Researcher: The target is Transgelin-3 from Mollusca.

Target sequence: MSRAKKAGLGAEIERKMEQRYDKEEEAGVPSAIVSWINGIFEGTKNPTCPGCAMQQIHAYLQDGTNLCRLINKLLETDGKSAISYAKNVKSPFAAMGNIENFSKGCESFGLNKEALFQSNDLTEGKKGPFLNVINCLHSLGFLANSKMVLPAYTGQQTKYMEDD

Starting binder: SRREERREQAREIYRLLRSLLRRNLPRYVDAFREDFRDDFGGLFDDDDDDEFDDDDFDFDDDDDFDDDFNFYKDRYEALASR

In silico complex, binder last:
């Protein structure tokens, strides 16, 4: 019985995550992430993200290639080995592999495991779970700043009361 | 020969990764097989004595094989460590 009630709690949690995403979007966090990534890729042949709407960020990141390119640039500046990734993603297997390799690269760069997102958070394209992707990239940007990576990430999250 | 060594390396990682995927992530087995076939061509066939008469199957350079192989090796290591 309590597990069925927790299924209803799952929907409420996702709705709260959507509200939090909207607030982060209003505060400019997704825009700051896009500007940061595009700035890191400036002068390279890597594709850049064309905009900061959630759908644009999702399309840009969903096969994992640009995430892997990003973390490999960061790892290079930190003197660490690049992660492998599939450059031509033809299947969900390759996309999943890229996203998992991105997470390993983040850990190698020093990101805490609790800041990571699961592959489903990115691949399903739903706003609530996508907040986990945004939070991960925000944390990664701050970590890169602490290591003096340029350009600096400038995003600032809105402080929340977790009540209600 | 180098080609024979690469074929054996690819076959070995295919068997290992397929086994882990079937046990842990069976939903990806078909996609993995198709991706592996696309990357390594006839090395994926049933028989060990796979023959390729097409010049297009000759690898353009050694770096393409190494990059592809390393991706699958990393997938195997990731799953094996769980």
């Amino acid at each position: 019985m309590s597990r069925a009630k927790k299924a209803g709690l799952g929907a409420e949690i996702e709705r709260k995550m959507e509200q939090r995403y909207d607030k982060e979007e209003e505060a400019g966090v997704p825009s700051a992430i896009v500007s940061w990534i595009n700035g890191i890729f400036e002068g390279t042949k890597n594709p850049t993200c064309p905009g900061c709407a959630m759908q644009q960020i999702h399309a840009y990141l969903q096969d994992g290639t640009n995430l892997c390119r990003l973390i490999n640039k960061l790892l290079e500046t930190d003197g660490k080995s690049a992660i492998s990734y599939a450059k031509n993603v033809k299947s969900p297997f390759a996309a999943m592999g890229n996203i998992e390799n991105f997470s390993k690269g983040c850990e190698s760069f020093g990101l805490n495991k609790e800041a990571l997102f699961q592959s489903n958070d990115l691949t399903e394209g739903k706003k609530g779970p996508f907040l986990n992707v945004i939070n991960c990239l925000h944390s990664l940007g701050f970590l890169a700043n602490s290591k003096m990576v340029l350009p600096a990430y400038t995003g600032q999250q809105t402080k929340y009361m977790e009540d209600d | 020969s180098r080609r024979e060594e690469r074929r054996e390396q690819a076959r070995e990682i295919y068997r290992l990764l397929r086994s882990l995927l079937r046990r842990n992530l069976p939903r990806y087995v078909d996609a993995f097989r198709e991706d592996f076939r696309d990357d390594f061509g006839g090395l994926f066939d049933d028989d060990d004595d796979d023959e390729f008469d097409d010049d297009d199957f000759d690898f353009d350079d050694d770096d393409d094989f190494d990059d592809d192989f390393n991706f699958y090796k990393d997938r195997y290591e990731a799953l094996a460590s769980r």

Modeller: Every structure and every effect on binding here comes from computational prediction, not measurement.

Researcher: Can the F71→W/A78→D variant out-bind the starting design?

Modeller: No, it is predicted to fall far short. Binder F71, in helix 3, rests against target Y85, A86, A94 and G97, while A78 only grazes target K104. Tryptophan may be too bulky, but the variant has no reliable pose, and neither mutation can be singled out.

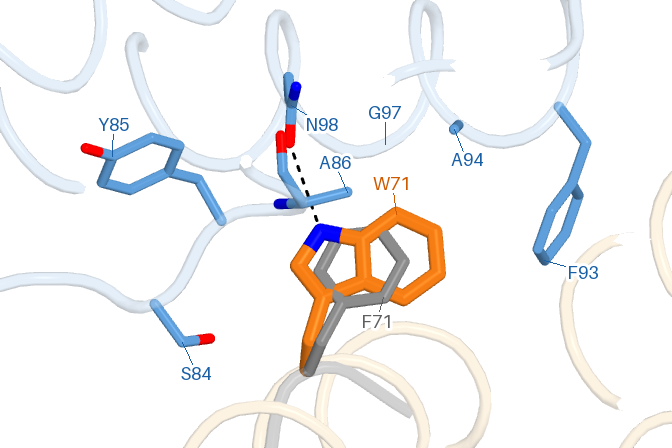
F71→W near target Y85, A86, A94 and G97, with the old side chain gray, the new one orange and target residues blue. The close-ups each come from a single predicted structure, whose polar contacts are dashed; some don't hold up in repeat predictions, and the text doesn't count them.

Researcher: How does F32→R/R75→F compare with the starting design?

Modeller: It is expected to underperform badly, with no convincing placement on the target. Binder F32, in helix 2, lies against target F93. Binder R75, in helix 3, touches target G97, forms a salt bridge with E100 and hydrogen-bonds to N101. Losing either the aromatic contact or the polar ones could be responsible.

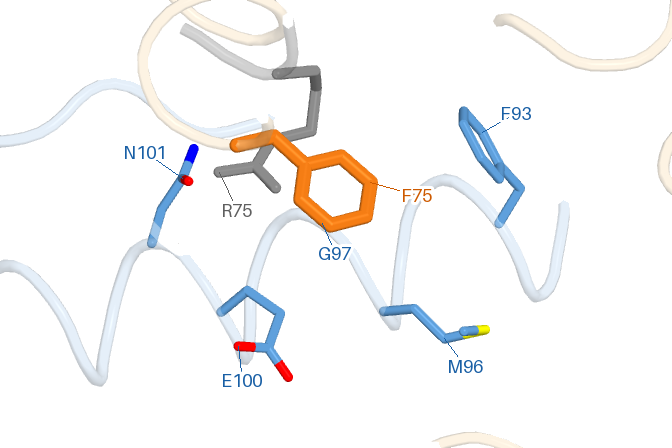
R75→F beside target G97, E100 and N101.

Researcher: Consider L21→S/R82→D. Does it raise, lower or preserve binding?

Modeller: It sharply lowers predicted binding, leaving the pose uncertain. Binder L21, in helix 1, also covers target F93, and loop residue R82 pairs with target E100. Serine offers less hydrophobic surface, and aspartate could repel E100. Either may matter.

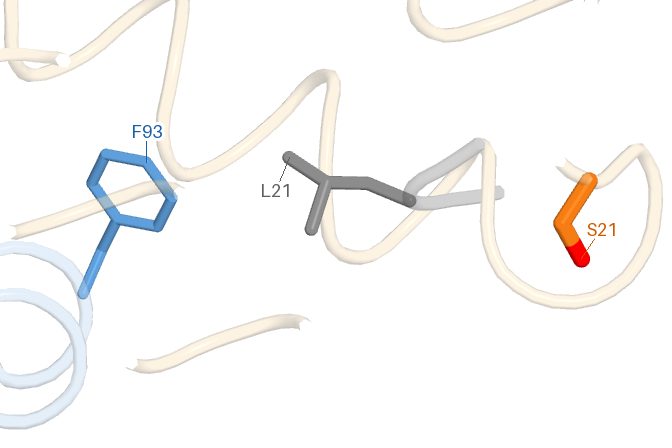
L21→S near target F93, with the variant laid onto the earlier pose.

Researcher: Would A78→R improve, impair or maintain binding?

Modeller: It likely impairs it severely, according to the prediction. A long, positive side chain replaces the helix 3 alanine beside target K104. With binder R75 already near that lysine, positive charge may be crowding, though there is no dependable pose to check.

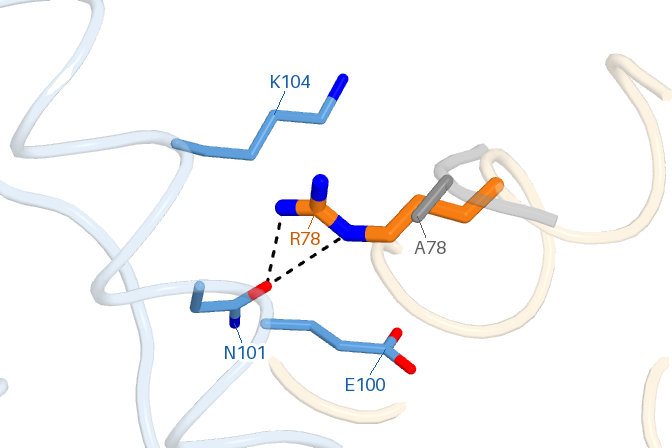
A78→R near target E100, N101 and K104.

Researcher: Can D74→N beat the starting design?

Modeller: No, its computed binding is far weaker. Binder D74, in helix 3, hydrogen-bonds to target S84. Asparagine is similar in size and can also hydrogen-bond, yet no clear pose emerges, suggesting that the charged carboxylate matters.

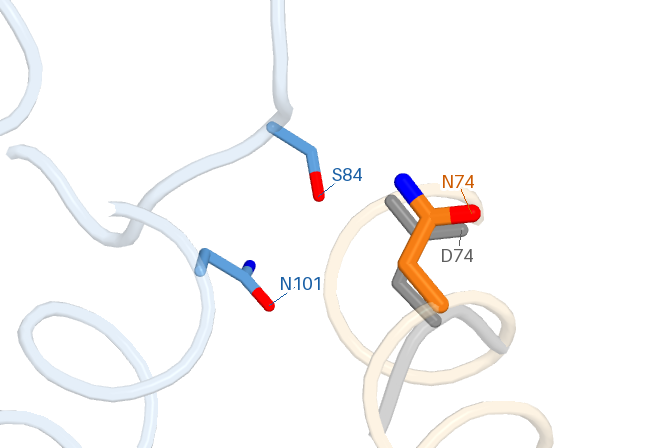
D74→N near target S84 and N101, superimposed on the earlier pose.

Researcher: Evaluate F32→I/D74→H against the starting design.

Modeller: It is predicted to do far worse, without a settled pose. The binder gives up an aromatic ring against target F93 and the carboxylate facing target S84. That fits a need for aspartate at 74, although isoleucine could contribute.

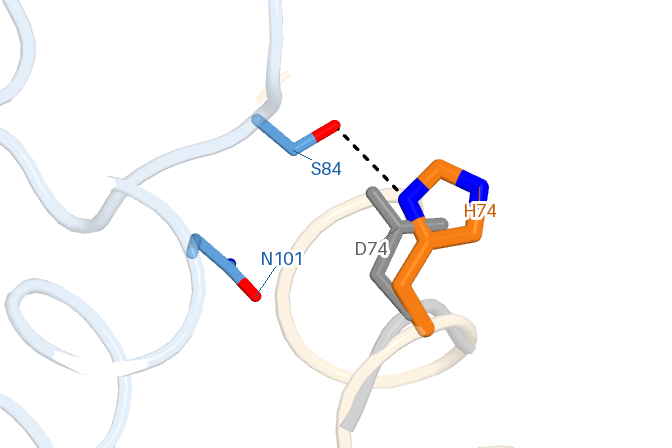
D74→H beside target S84 and N101.

Researcher: Does R75→W raise, lower or preserve binding?

Modeller: It greatly lowers modelled binding, and the binder's placement becomes doubtful. Tryptophan removes the positive charge near target K104 but cannot form the salt bridge to target E100. Its rigid rings may also fit poorly against the target helix at G97.

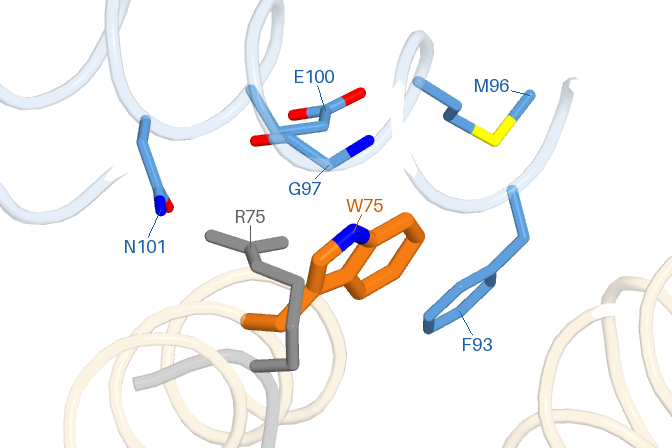
R75→W near target F93, G97, E100 and N101.

Researcher: Estimate what A31→D does to binding.

Modeller: A large improvement is predicted, making this the best design so far. Binder A31, in helix 2, only brushes target S91 and F93, whereas aspartate sits against S91. A short polar side chain plausibly suits that serine, though the contact change is modest for such a gain.

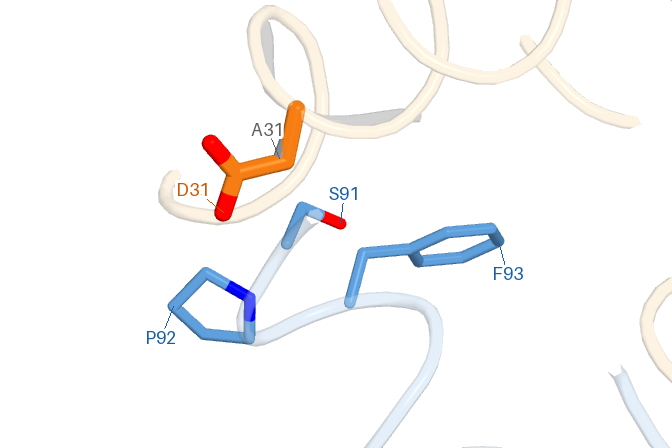
A31→D beside target S91, P92 and F93.

Researcher: With D31 carried forward, can D74→N/A78→R out-bind the best design so far?

Modeller: No, it falls far short in the prediction and has no trustworthy pose. Both mutations hurt the starting design separately. Together they make helix 3 more positive near target K104, which may be unfavorable.

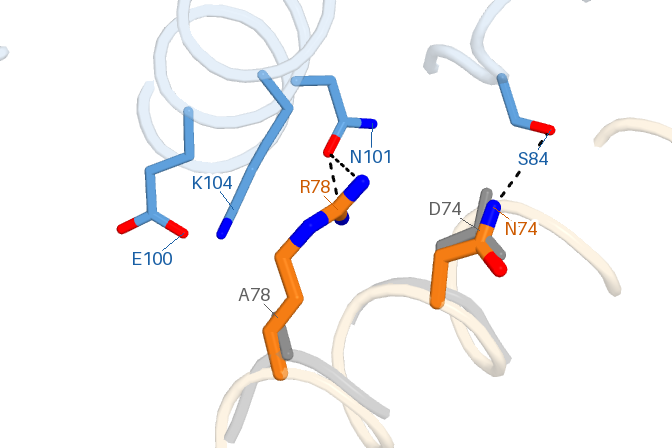
D74→N/A78→R near target S84, E100, N101 and K104.

Researcher: How does D39→W/F71→T affect this binder?

Modeller: It is expected to underperform by a wide margin, with its docking unresolved. Binder D39, in helix 2, forms a salt bridge with target K90, which tryptophan cannot do. Threonine probably cannot span target Y85, A86 and G97 as binder F71 does. The effects cannot be separated.

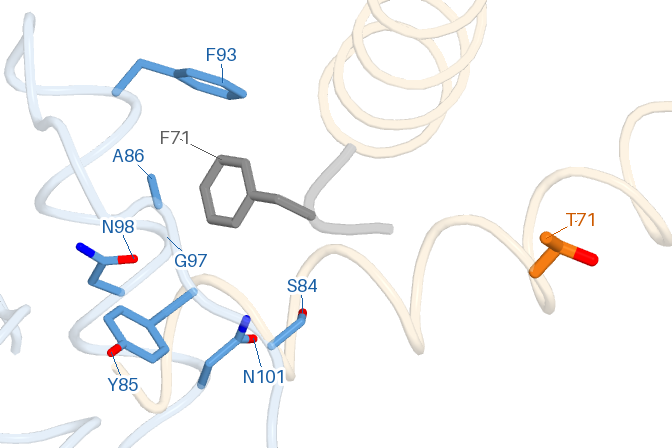
F71→T near target Y85, A86 and G97, overlaid on the earlier pose.

Researcher: Consider R75→I/A78→R. Does binding rise, fall or hold?

Modeller: Predicted binding rises, and both mutations join D31 in the best design so far. Binder I75 gives up arginine's salt bridge to target E100 but contacts F93 and G97, with a backbone hydrogen bond to N101. Binder R78 reaches beyond the old alanine to pair with target E100 and E107. Elsewhere, binder D74 and E77 gain salt bridges to target K104, binder L79 meets target E100, and binder D38 loses contact with target K90.

Since A78→R hurts the starting design, moving the positive charge along the helix may work better than adding another. R75→I is never seen alone, so the credit belongs to the pair.

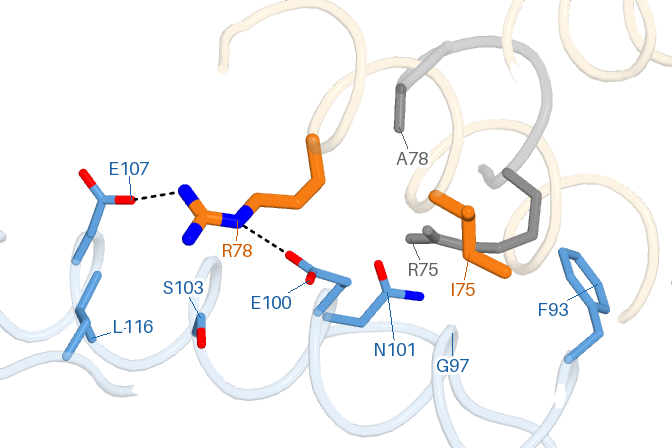
R75→I/A78→R among target F93, G97, E100, N101 and E107.

Researcher: On this design, does D74→N improve, impair or maintain binding?

Modeller: It is predicted to impair it heavily. Binder N74 still hydrogen-bonds to target S84, but loses the bond to that residue's backbone and the salt bridge to K104. The mutation also hurts the starting design, which lacks that bridge, so the carboxylate probably matters at S84 too.

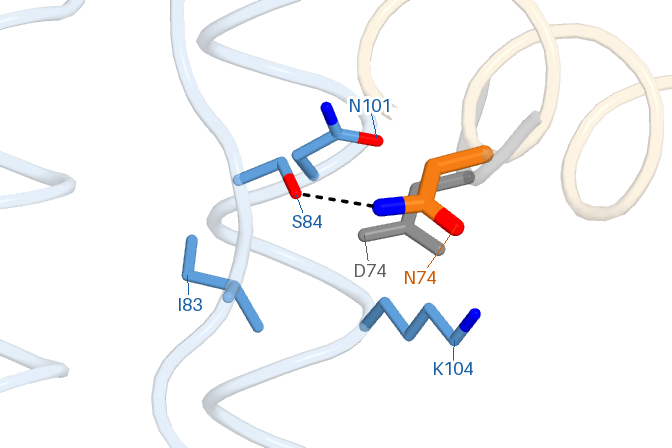
D74→N beside target I83, S84, N101 and K104.

Researcher: Can D39→Y out-bind the best design so far?

Modeller: No, its modelled binding is weaker. Tyrosine loses the salt bridge to target K90 and only skims target A86. Binder F71 gains a backbone hydrogen bond to target N101, apparently too little to replace the charge pair.

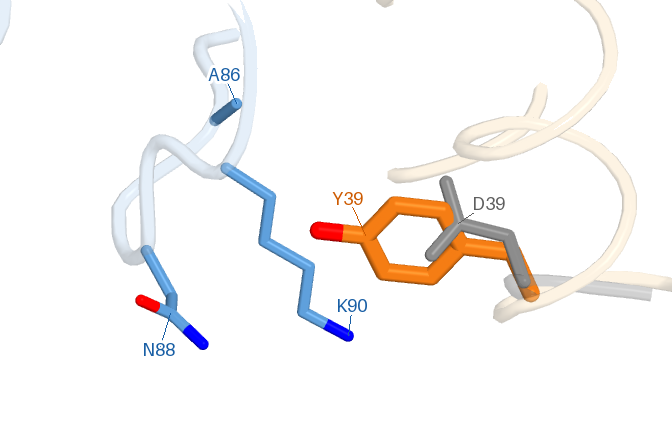
D39→Y near target A86, N88 and K90.

Researcher: Evaluate R6→Q/D56→G.

Modeller: It is computed to underperform badly, with no reliable pose. Neither binder R6, in helix 1, nor D56, in a loop, keeps contact with the target, so the contacts do not explain this.

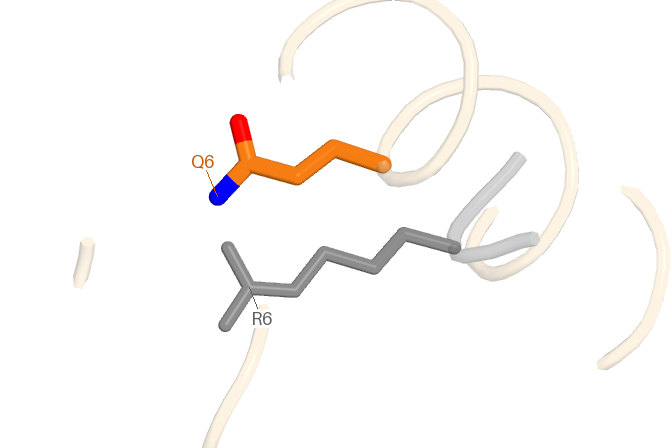
R6→Q laid onto the earlier pose, with no target residue close enough to draw.

Researcher: Does G41→P raise, lower or preserve binding?

Modeller: It lowers predicted binding steeply and leaves the placement unclear. Binder G41 has no lasting target contact to lose. Proline restricts the backbone, so it might distort this loop after helix 2.

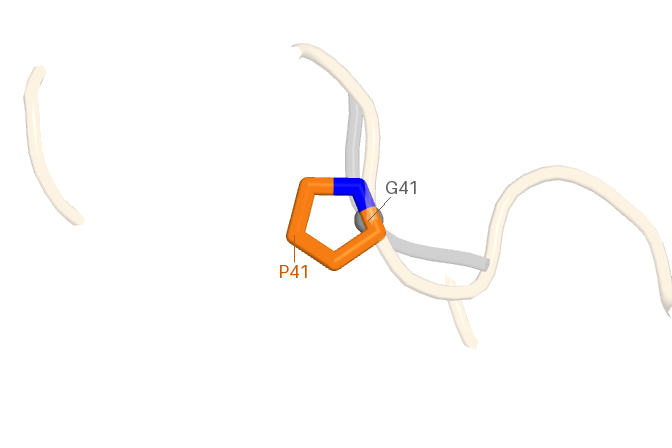
G41→P superimposed on the earlier pose, with no target residue nearby.

Researcher: Estimate the effect of R27→Q.

Modeller: Binding is expected to stay about the same. Neither side chain engages the target consistently from this helix 2 position. The mutation is not kept.

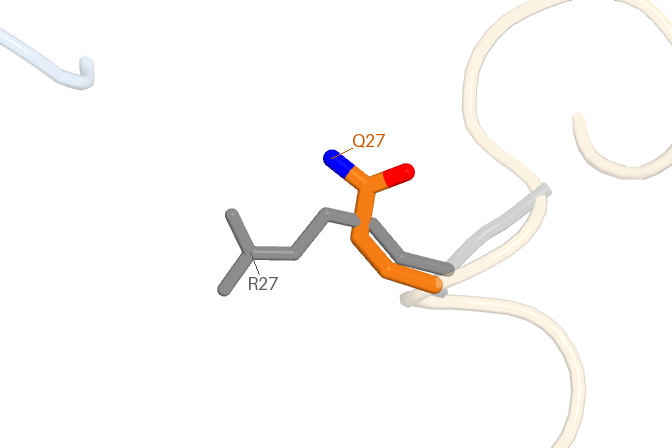
R27→Q, with no target residue within drawing range.

Researcher: Can D48→G/D66→N beat the best design so far?

Modeller: No, the prediction is roughly a tie, so neither is carried forward. Binder positions 48, in a loop, and 66, in helix 3, lack persistent target contacts before and after.

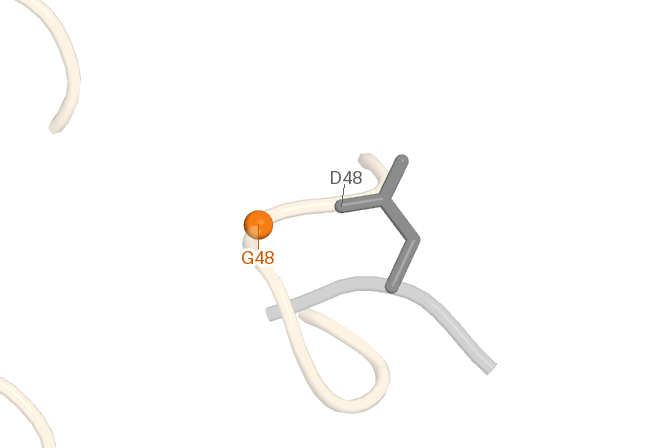
D48→G, with the old binder laid onto the new pose and no target residue nearby.

Researcher: How does D31→E compare with the best design so far?

Modeller: It is predicted to do far worse. Binder D31 now nestles against target S91 and F93. Glutamate keeps the charge but is longer, and gives no dependable pose. With alanine also inferior, both reach and polarity probably matter.

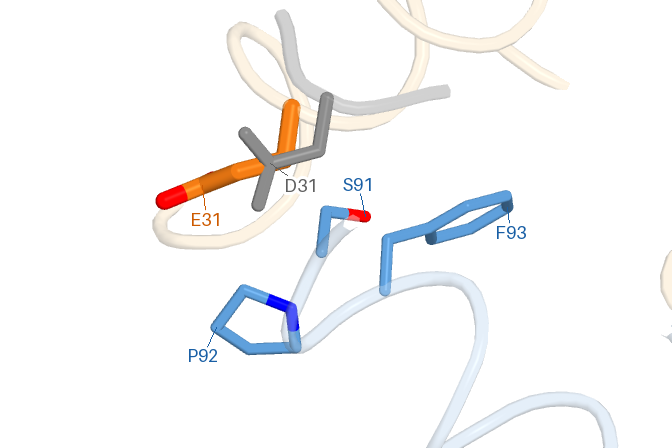
D31→E beside target S91, P92 and F93.

Researcher: Which design is best overall?

Modeller: A31→D/R75→I/A78→R, which has a confidently modelled interface and far better predicted binding than the start.

Final binder: SRREERREQAREIYRLLRSLLRRNLPRYVDDFREDFRDDFGGLFDDDDDDEFDDDDFDFDDDDDFDDDFNFYKDIYERLASR

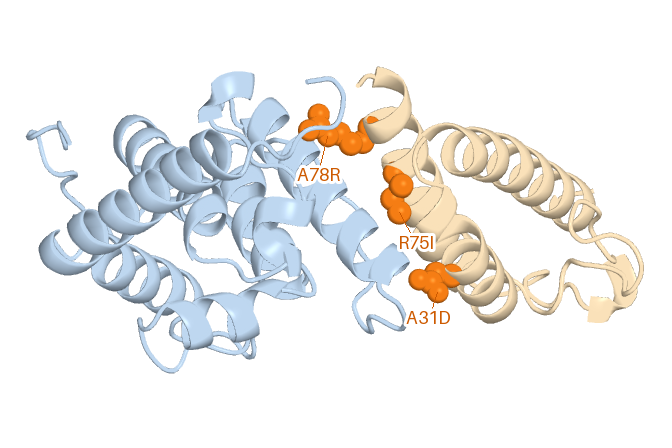
The final complex, with the target pale blue, the binder pale orange and side chains that differ from the start as orange spheres.

Researcher: What does this target want from a binder?

Modeller: The predictions favor a hydrophobic center with a charge-matched rim. Binder L21, Y28, F32, Y72 and I75 surround target F93, while binder F71 covers target Y85, A86, A94 and G97. Support for those side chains comes mostly from contacts and paired mutations.

At the rim, they favor aspartate at binder 31 beside target S91, at 39 opposite target K90, and at 74 between target S84 and K104. Binder D35 and E77 add polar contacts to target S91 and K104 respectively. Arginine at binder 78, together with isoleucine at 75, suits target E100 and E107, and binder R82 also pairs with E100.

On the binder, they disfavor neutralizing D74, lengthening D31, placing aromatics at 39 or 75, and adding R78 while R75 remains. Positions without target contacts also need care, as proline at 41 and R6→Q/D56→G both carry large predicted costs.